The starting design is an 88-residue helical minibinder that sits against strands and loops of a truncated putative cobalamin biosynthesis protein, CobU, from Lachnoclostridium. All structures here are predicted, and the changes in binding come from a computational model that scores them, not from measurement.

Target sequence: MELVIGGRASGKLEYTMKVSGLAIDAVAESVIDETKQILNSLQDTIREWMKEDYSSLSDEEMITKYLGRLHGYIKKNPNCFIICDEVGLGVVPLEAIERSYREVVGRVLCELAKLSKKVHRVYYGIGAIIKDETNCTH

Starting design: SVEGALAHIRELSEAEILEMVEIMEAGSETVDVSNDANYQDMLRKLQEVRGALQRLVDEDGMEHLRPYVPRLDRQIAKLKRRHAAANQ

The two are predicted to dock like this:
């Protein structure tokens, strides 16, 4: 599995299709489709899941549940690409649900990075492979 | 567009801008310049980011970004030379 991260509108999908050689018909948009090798917009997937779960589950319970779903997808698609916005940059949100969303996405991405063969970071449609926690500050 | 690059860069921290420039330099060094579409795409991205950085310096007074402009100019020049050599 390969993880592709970057800011909103950084060109992550275009970059992913280029490096993978996969076309748009391989892309699932924010909803897990086990027949598709690219899962785009994981942050939106998590946001939709949290609409149901936020009122009844803790952050830890949500993280565990969502990682379970993603492990199922990865097991059926071991060479998949998962594309996600990096949330948690900038100003701390005022609303509790937005802080929880930021935490859940960040934690899910951290665990997915551990499972990944490669992590790509994308700026302005150009990406590089980042693998090494010694490069966590630039 | 330069406007699109400006919008993107305005969302970035100083550390992220450095990382972006480093990623662009590395990508420029490795792009297949014999493929004209790949060359033109890389050249456009370098020029747009370079133009956006220059405007942030000139218009917004972000003087700490000024050193990135000659770095990108060097990469643009190298990319053009590599493309010209590949078409010989």

Three binder helices surround the target's hairpin turn at Y124 and G125. From the first helix and its leading tail, S1, A5 and H8 meet target Y124. The second helix covers target Y123 and I126 through A128, while its E19 pairs with target R121. The third closes over target Y124, G125 and I126. Each candidate is made from, and compared with, the best design so far, called the parent sequence.

The first candidate, L18D, replaces a second-helix leucine that has no lasting contact with the target. The edit is predicted to be harmless but brings no gain, so it is not kept. The aspartate also stays clear of the target, which probably explains why its charge is tolerated.

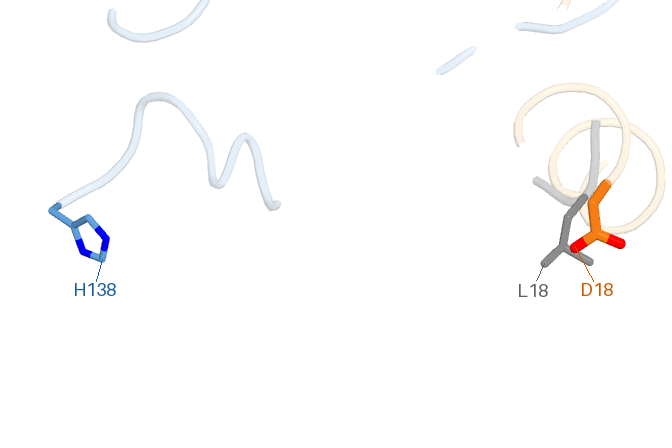
L18D with target H138, with the old side chain gray, the new one orange and target residues blue. Each close-up shows one of several predicted models, with close polar atoms joined by dashes; the text follows the consensus of the predictions, so the two can differ.

E22F+K45I changes a second-helix glutamate outside the interface and a third-helix lysine that lies along target Y124, G125 and I126, hydrogen bonding to the G125 backbone. This candidate is far inferior by the score. It cannot be placed reliably on the target. Isoleucine cannot supply the lysine's hydrogen bond, but either edit could be responsible.

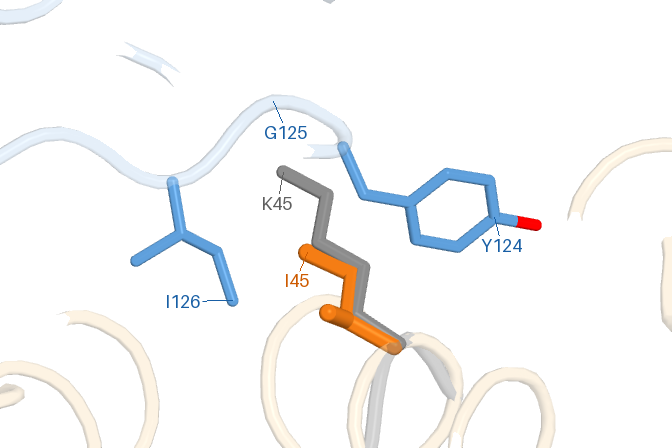
K45I laid onto the parent's pose, with target Y124, G125 and I126.

In L12F+E48R, the original loop leucine rests against target Y123, and the third-helix glutamate hydrogen bonds to target Y124. The pair is predicted to be very harmful. No dependable arrangement emerges, so crowding in the loop and the charge reversal both remain possible causes.

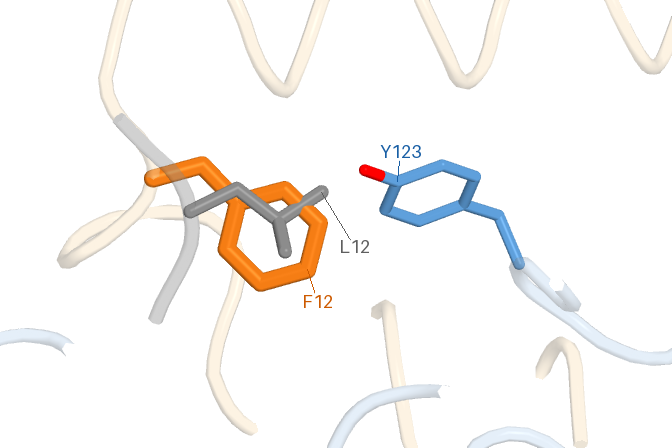
L12F laid onto the parent's pose, with target Y123.

E16W+K45V replaces a second-helix glutamate touching target Y123 and the lysine at the target's turn. By the score, the result is far inferior. Its placement is uncertain; tryptophan may be too bulky, or valine too short and nonpolar to stand in for lysine.

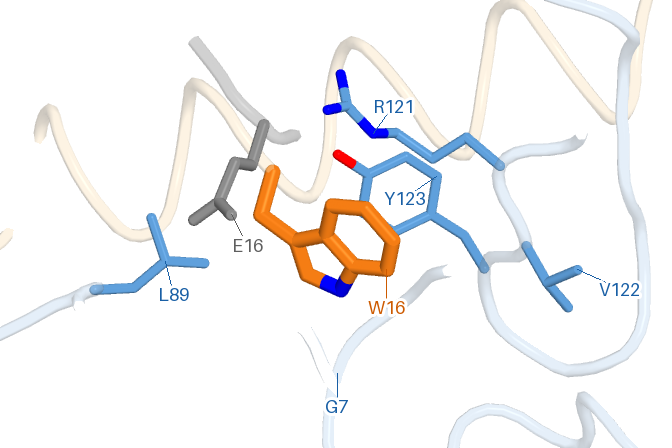
E16W laid onto the parent's pose, with target G7, L89, R121, V122 and Y123.

G27A adds a methyl group at a second-helix position with no persistent target contact. It is predicted to be helpful, and this candidate becomes the parent sequence. The alanine only grazes target I126. Since alanine favors a helix more than glycine does, the gain may owe as much to a steadier helix as to contact.

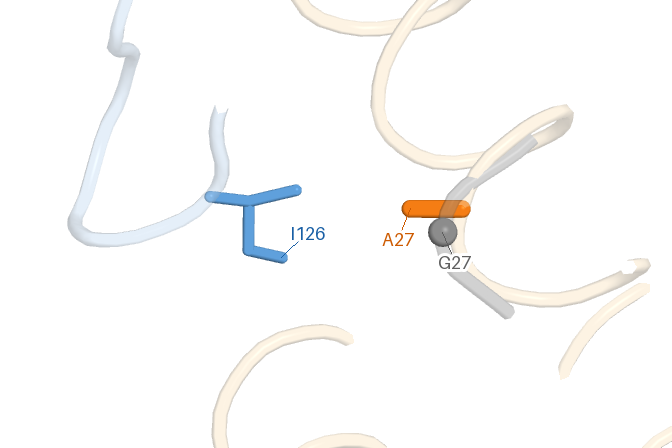
G27A with target I126.

L12V shortens the binder's loop residue that leans on target Y123. The candidate is inferior by the score. Valine makes no consistent contact with the target, suggesting that this position needs leucine's reach to cover the ring.

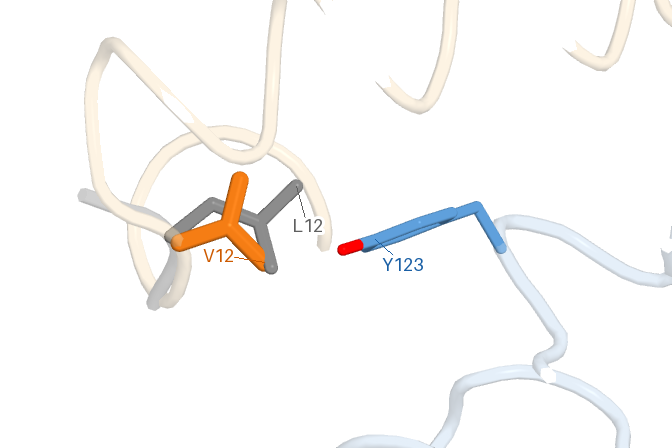
L12V with target Y123.

M20L+M42G removes two methionines, one in the second helix against target Y123 and one in the third against target I126. Together the edits are predicted to be very harmful, and the complex has no trustworthy geometry. Glycine may leave a cavity and loosen its helix, though the branched leucine could also fit poorly.

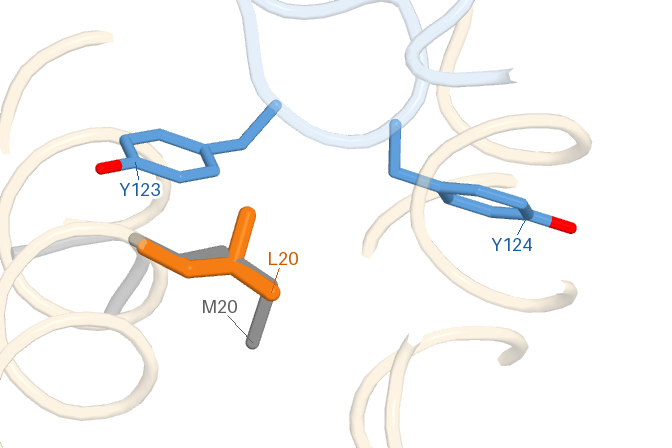
M20L laid onto the parent's pose, with target Y123 and Y124.

E11W+K45L alters a first-helix glutamate that brushes target R8 and the lysine that bonds to target G125, now near the like charge of target K18. The candidate is far inferior by the score, with no reliable placement. Any relief from repulsion seems outweighed by the missing hydrogen bond donor, the added tryptophan or both.

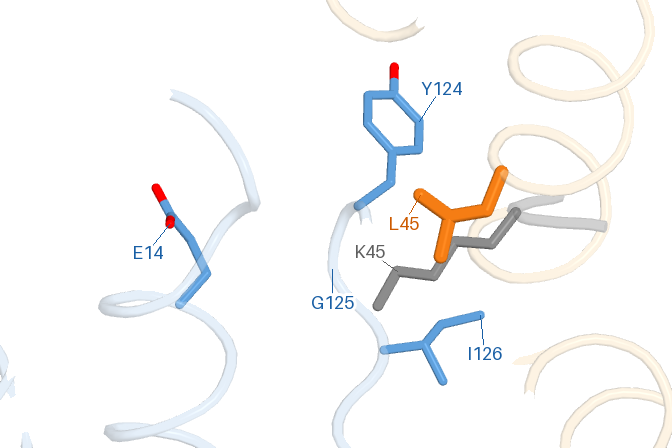
K45L with target E14, Y124, G125 and I126.

E48Y puts an aromatic ring in place of the glutamate that touches and hydrogen bonds to target Y124. This is predicted to be harmful. The new tyrosine still touches Y124, as binder M20 now does, but the hydrogen bond is gone. Binder S1 and H8 lose their bonds to Y124 too, and H8 leaves target S10. Extra packing apparently cannot replace this polar network.

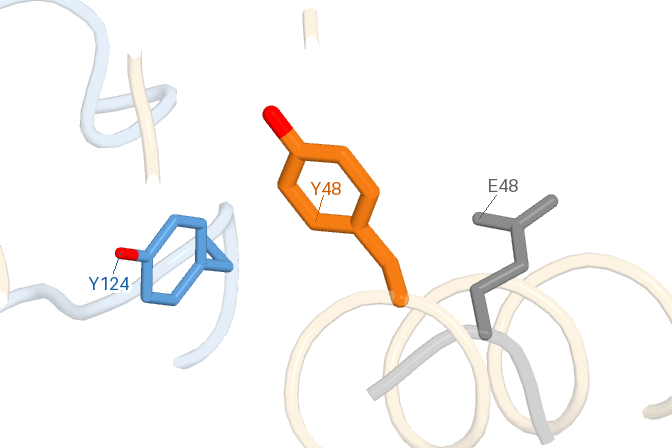
E48Y with target Y124.

H8R+K45R introduces two arginines. The histidine contacts target S10 and bonds to the Y124 backbone, while the lysine bonds to the neighboring G125 backbone. By the score, the pair is inferior. Binder R45 gains a salt bridge to target E14 and shifts its hydrogen bond to the Y124 backbone, but binder R8 touches only target A9. The new salt bridge may not repay the disturbed hold on the turn.

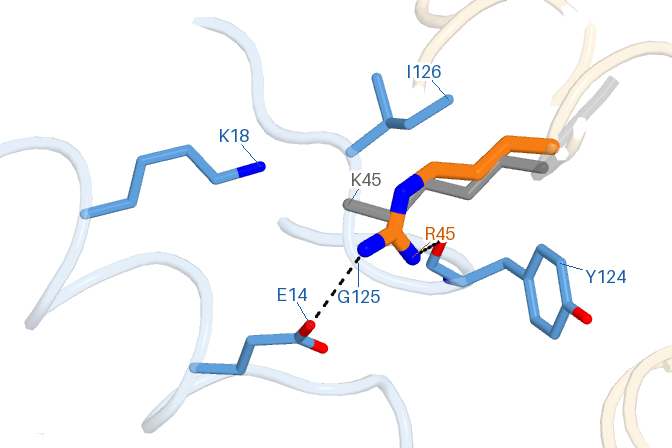
K45R with target E14, K18, Y124, G125 and I126.

L12Y+A27F enlarges both the leucine beside target Y123 and the alanine that skims target I126. The combination is predicted to be very harmful. No convincing binding position is found, perhaps because one or both rings lack room.

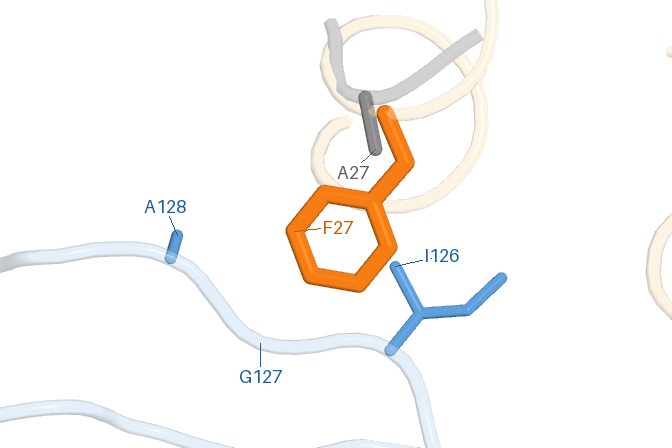
A27F laid onto the parent's pose, with target I126, G127 and A128.

A5I+H8L changes two first-helix residues that contact target Y124, the histidine also reaching target S10. This candidate is inferior by the score. Binder I5 keeps its contact, but L8 disengages and E16 leaves target Y123. Loss of the histidine's packing and backbone hydrogen bond is a plausible cause, although the edits are not separated.

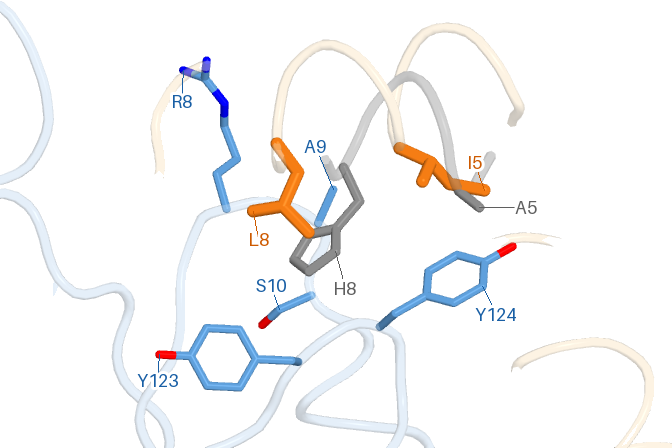
A5I+H8L with target R8, A9, S10, Y123 and Y124.

H8Y+E19D exchanges that same histidine and shortens the second-helix glutamate, which forms a salt bridge with target R121 and a hydrogen bond with target Y123. The result is superior by the score and becomes the parent sequence. Binder Y8 keeps the histidine's interactions and adds target A9 and Y123, while D19 preserves both polar links. Binder E16 leaves Y123, and K45 is no longer close to target K18. Broader aromatic packing may explain the gain, but the shorter acid could contribute.

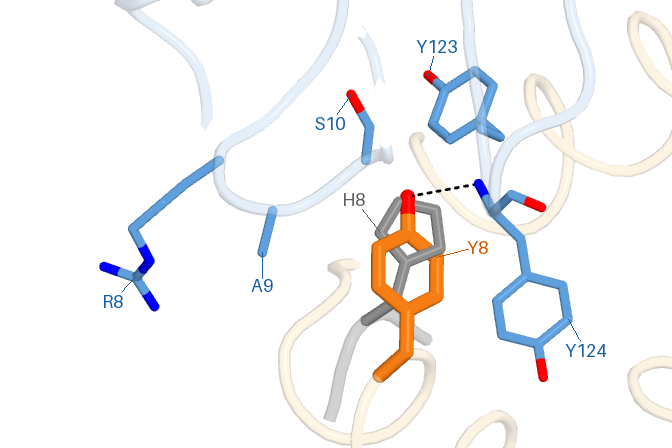
H8Y with target R8, A9, S10, Y123 and Y124.

K45I, now alone, replaces the lysine that spans target Y124 through I126 and bonds to the G125 backbone. It is predicted to be very harmful. Isoleucine touches only I126, and the salt bridges from binder D19 to target R121 and from binder D41 to target K18 disappear. The lysine thus seems to help seat the whole binder, which fits the earlier candidates that lack it.

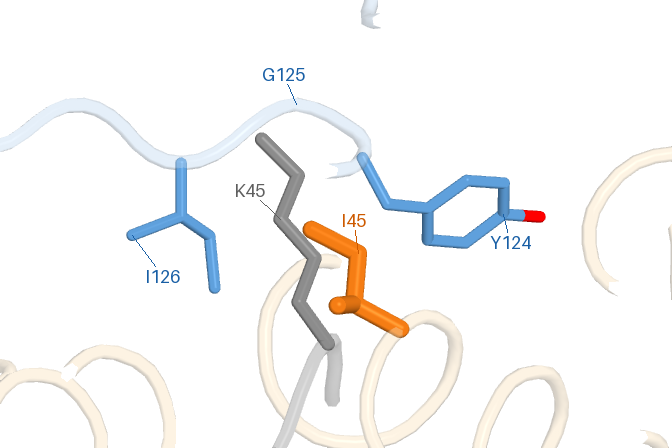
K45I with target Y124, G125 and I126.

Y8E+I23L changes the tyrosine that touches target A9, S10, Y123 and Y124, and a second-helix isoleucine lying over target Y123, G127 and A128. The candidate is inferior by the score. Binder L23 adds target I126, but E8 gives up A9 and Y123, and binder D19 loses its hydrogen bond to Y123. Because E8 still bonds to the Y124 backbone, the missing ring is a reasonable suspect, though leucine may share the blame.

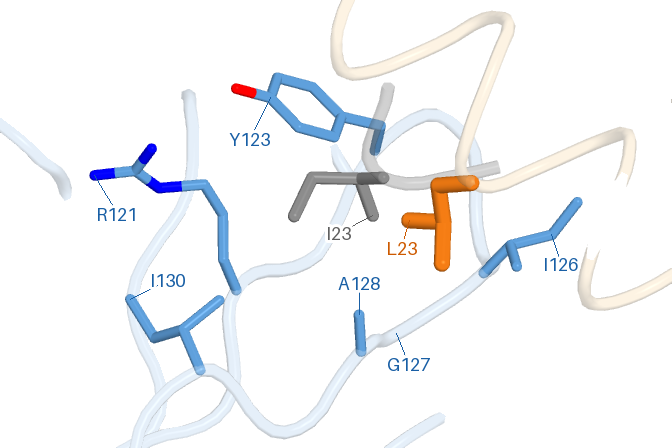
I23L with target R121, Y123, I126, G127, A128 and I130.

E16M+A27L replaces a glutamate now resting on target L89 and the alanine lightly touching target I126 through A128. These edits are predicted to be very harmful, leaving the binder without a credible placement. Leucine may crowd position 27, as phenylalanine may have, but losing the glutamate could matter too.

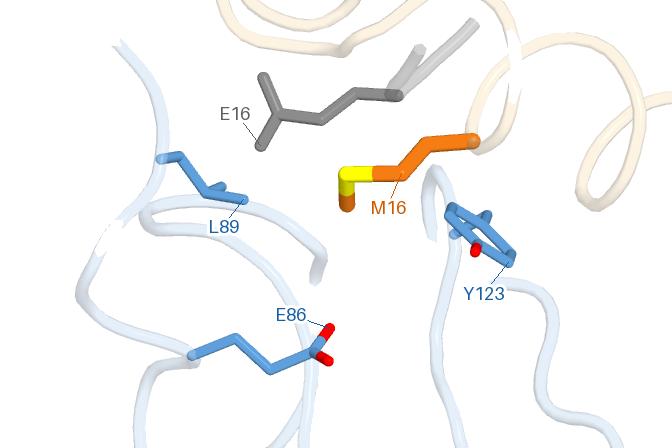
E16M with target E86, L89 and Y123.

I23L+K45L substitutes leucine for both the isoleucine over target Y123, G127 and A128 and the lysine bonded to target G125. By the score it is far inferior, and its contacts cannot be assigned with confidence. Given the result of K45I alone, loss of the lysine is the likelier cause.

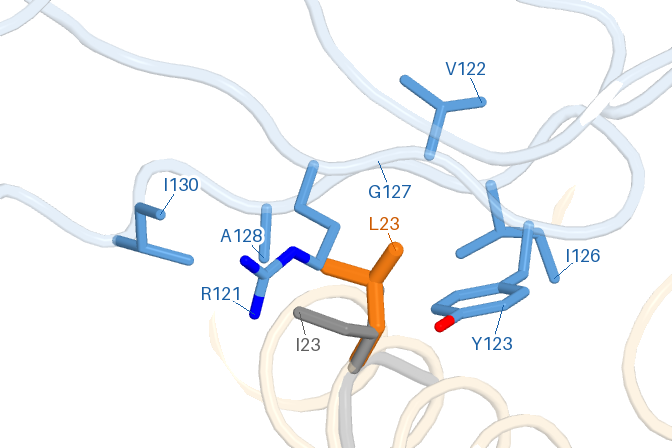
I23L laid onto the parent's pose, with target R121, V122, Y123, I126, G127, A128 and I130.

M24A+A26S trims a second-helix methionine lying against target I126 and adds a hydroxyl to an alanine that just reaches target A128. The pair is predicted to be helpful and is kept. Binder A24 still meets I126, and S26 still only brushes A128, so the contacts do not explain the gain.

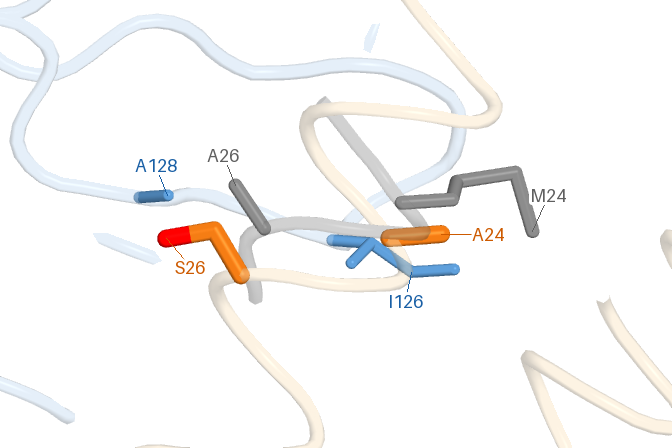
M24A+A26S with target I126 and A128.

The best design overall carries H8Y+E19D+M24A+A26S+G27A. It is far superior to the starting design by the score, and its interface is predicted with confidence.

Final design: SVEGALAYIRELSEAEILDMVEIAESASETVDVSNDANYQDMLRKLQEVRGALQRLVDEDGMEHLRPYVPRLDRQIAKLKRRHAAANQ

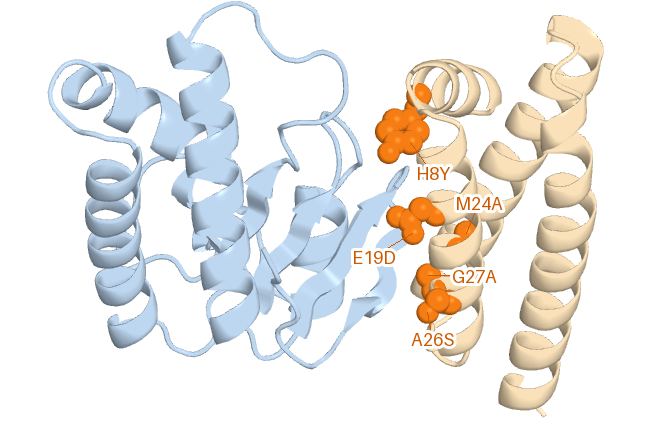
The final complex, with the target pale blue, the binder pale orange and side chains that differ from the start as orange spheres.

The predictions favor a binder that encloses target Y123 through A128 with both packing and well-placed hydrogen bonds. The clearest preferences on the binder are lysine at 45 for the target's G125 backbone, glutamate at 48 for target Y124, leucine over valine at 12, and alanine over glycine at 27. Paired edits support tyrosine at 8 alongside aspartate at 19, facing target R121, and small residues at 24 and 26. Binder A5, M20, I23, M42 and V49 supply nonpolar cover, while D41 pairs with target K18.

The predictions disfavor trading the hydrogen bonding side chains at binder positions 8, 45 and 48 for ones that offer only packing. Bulky replacements at 12, 16 and 27 also look best avoided, although that evidence comes entirely from paired edits.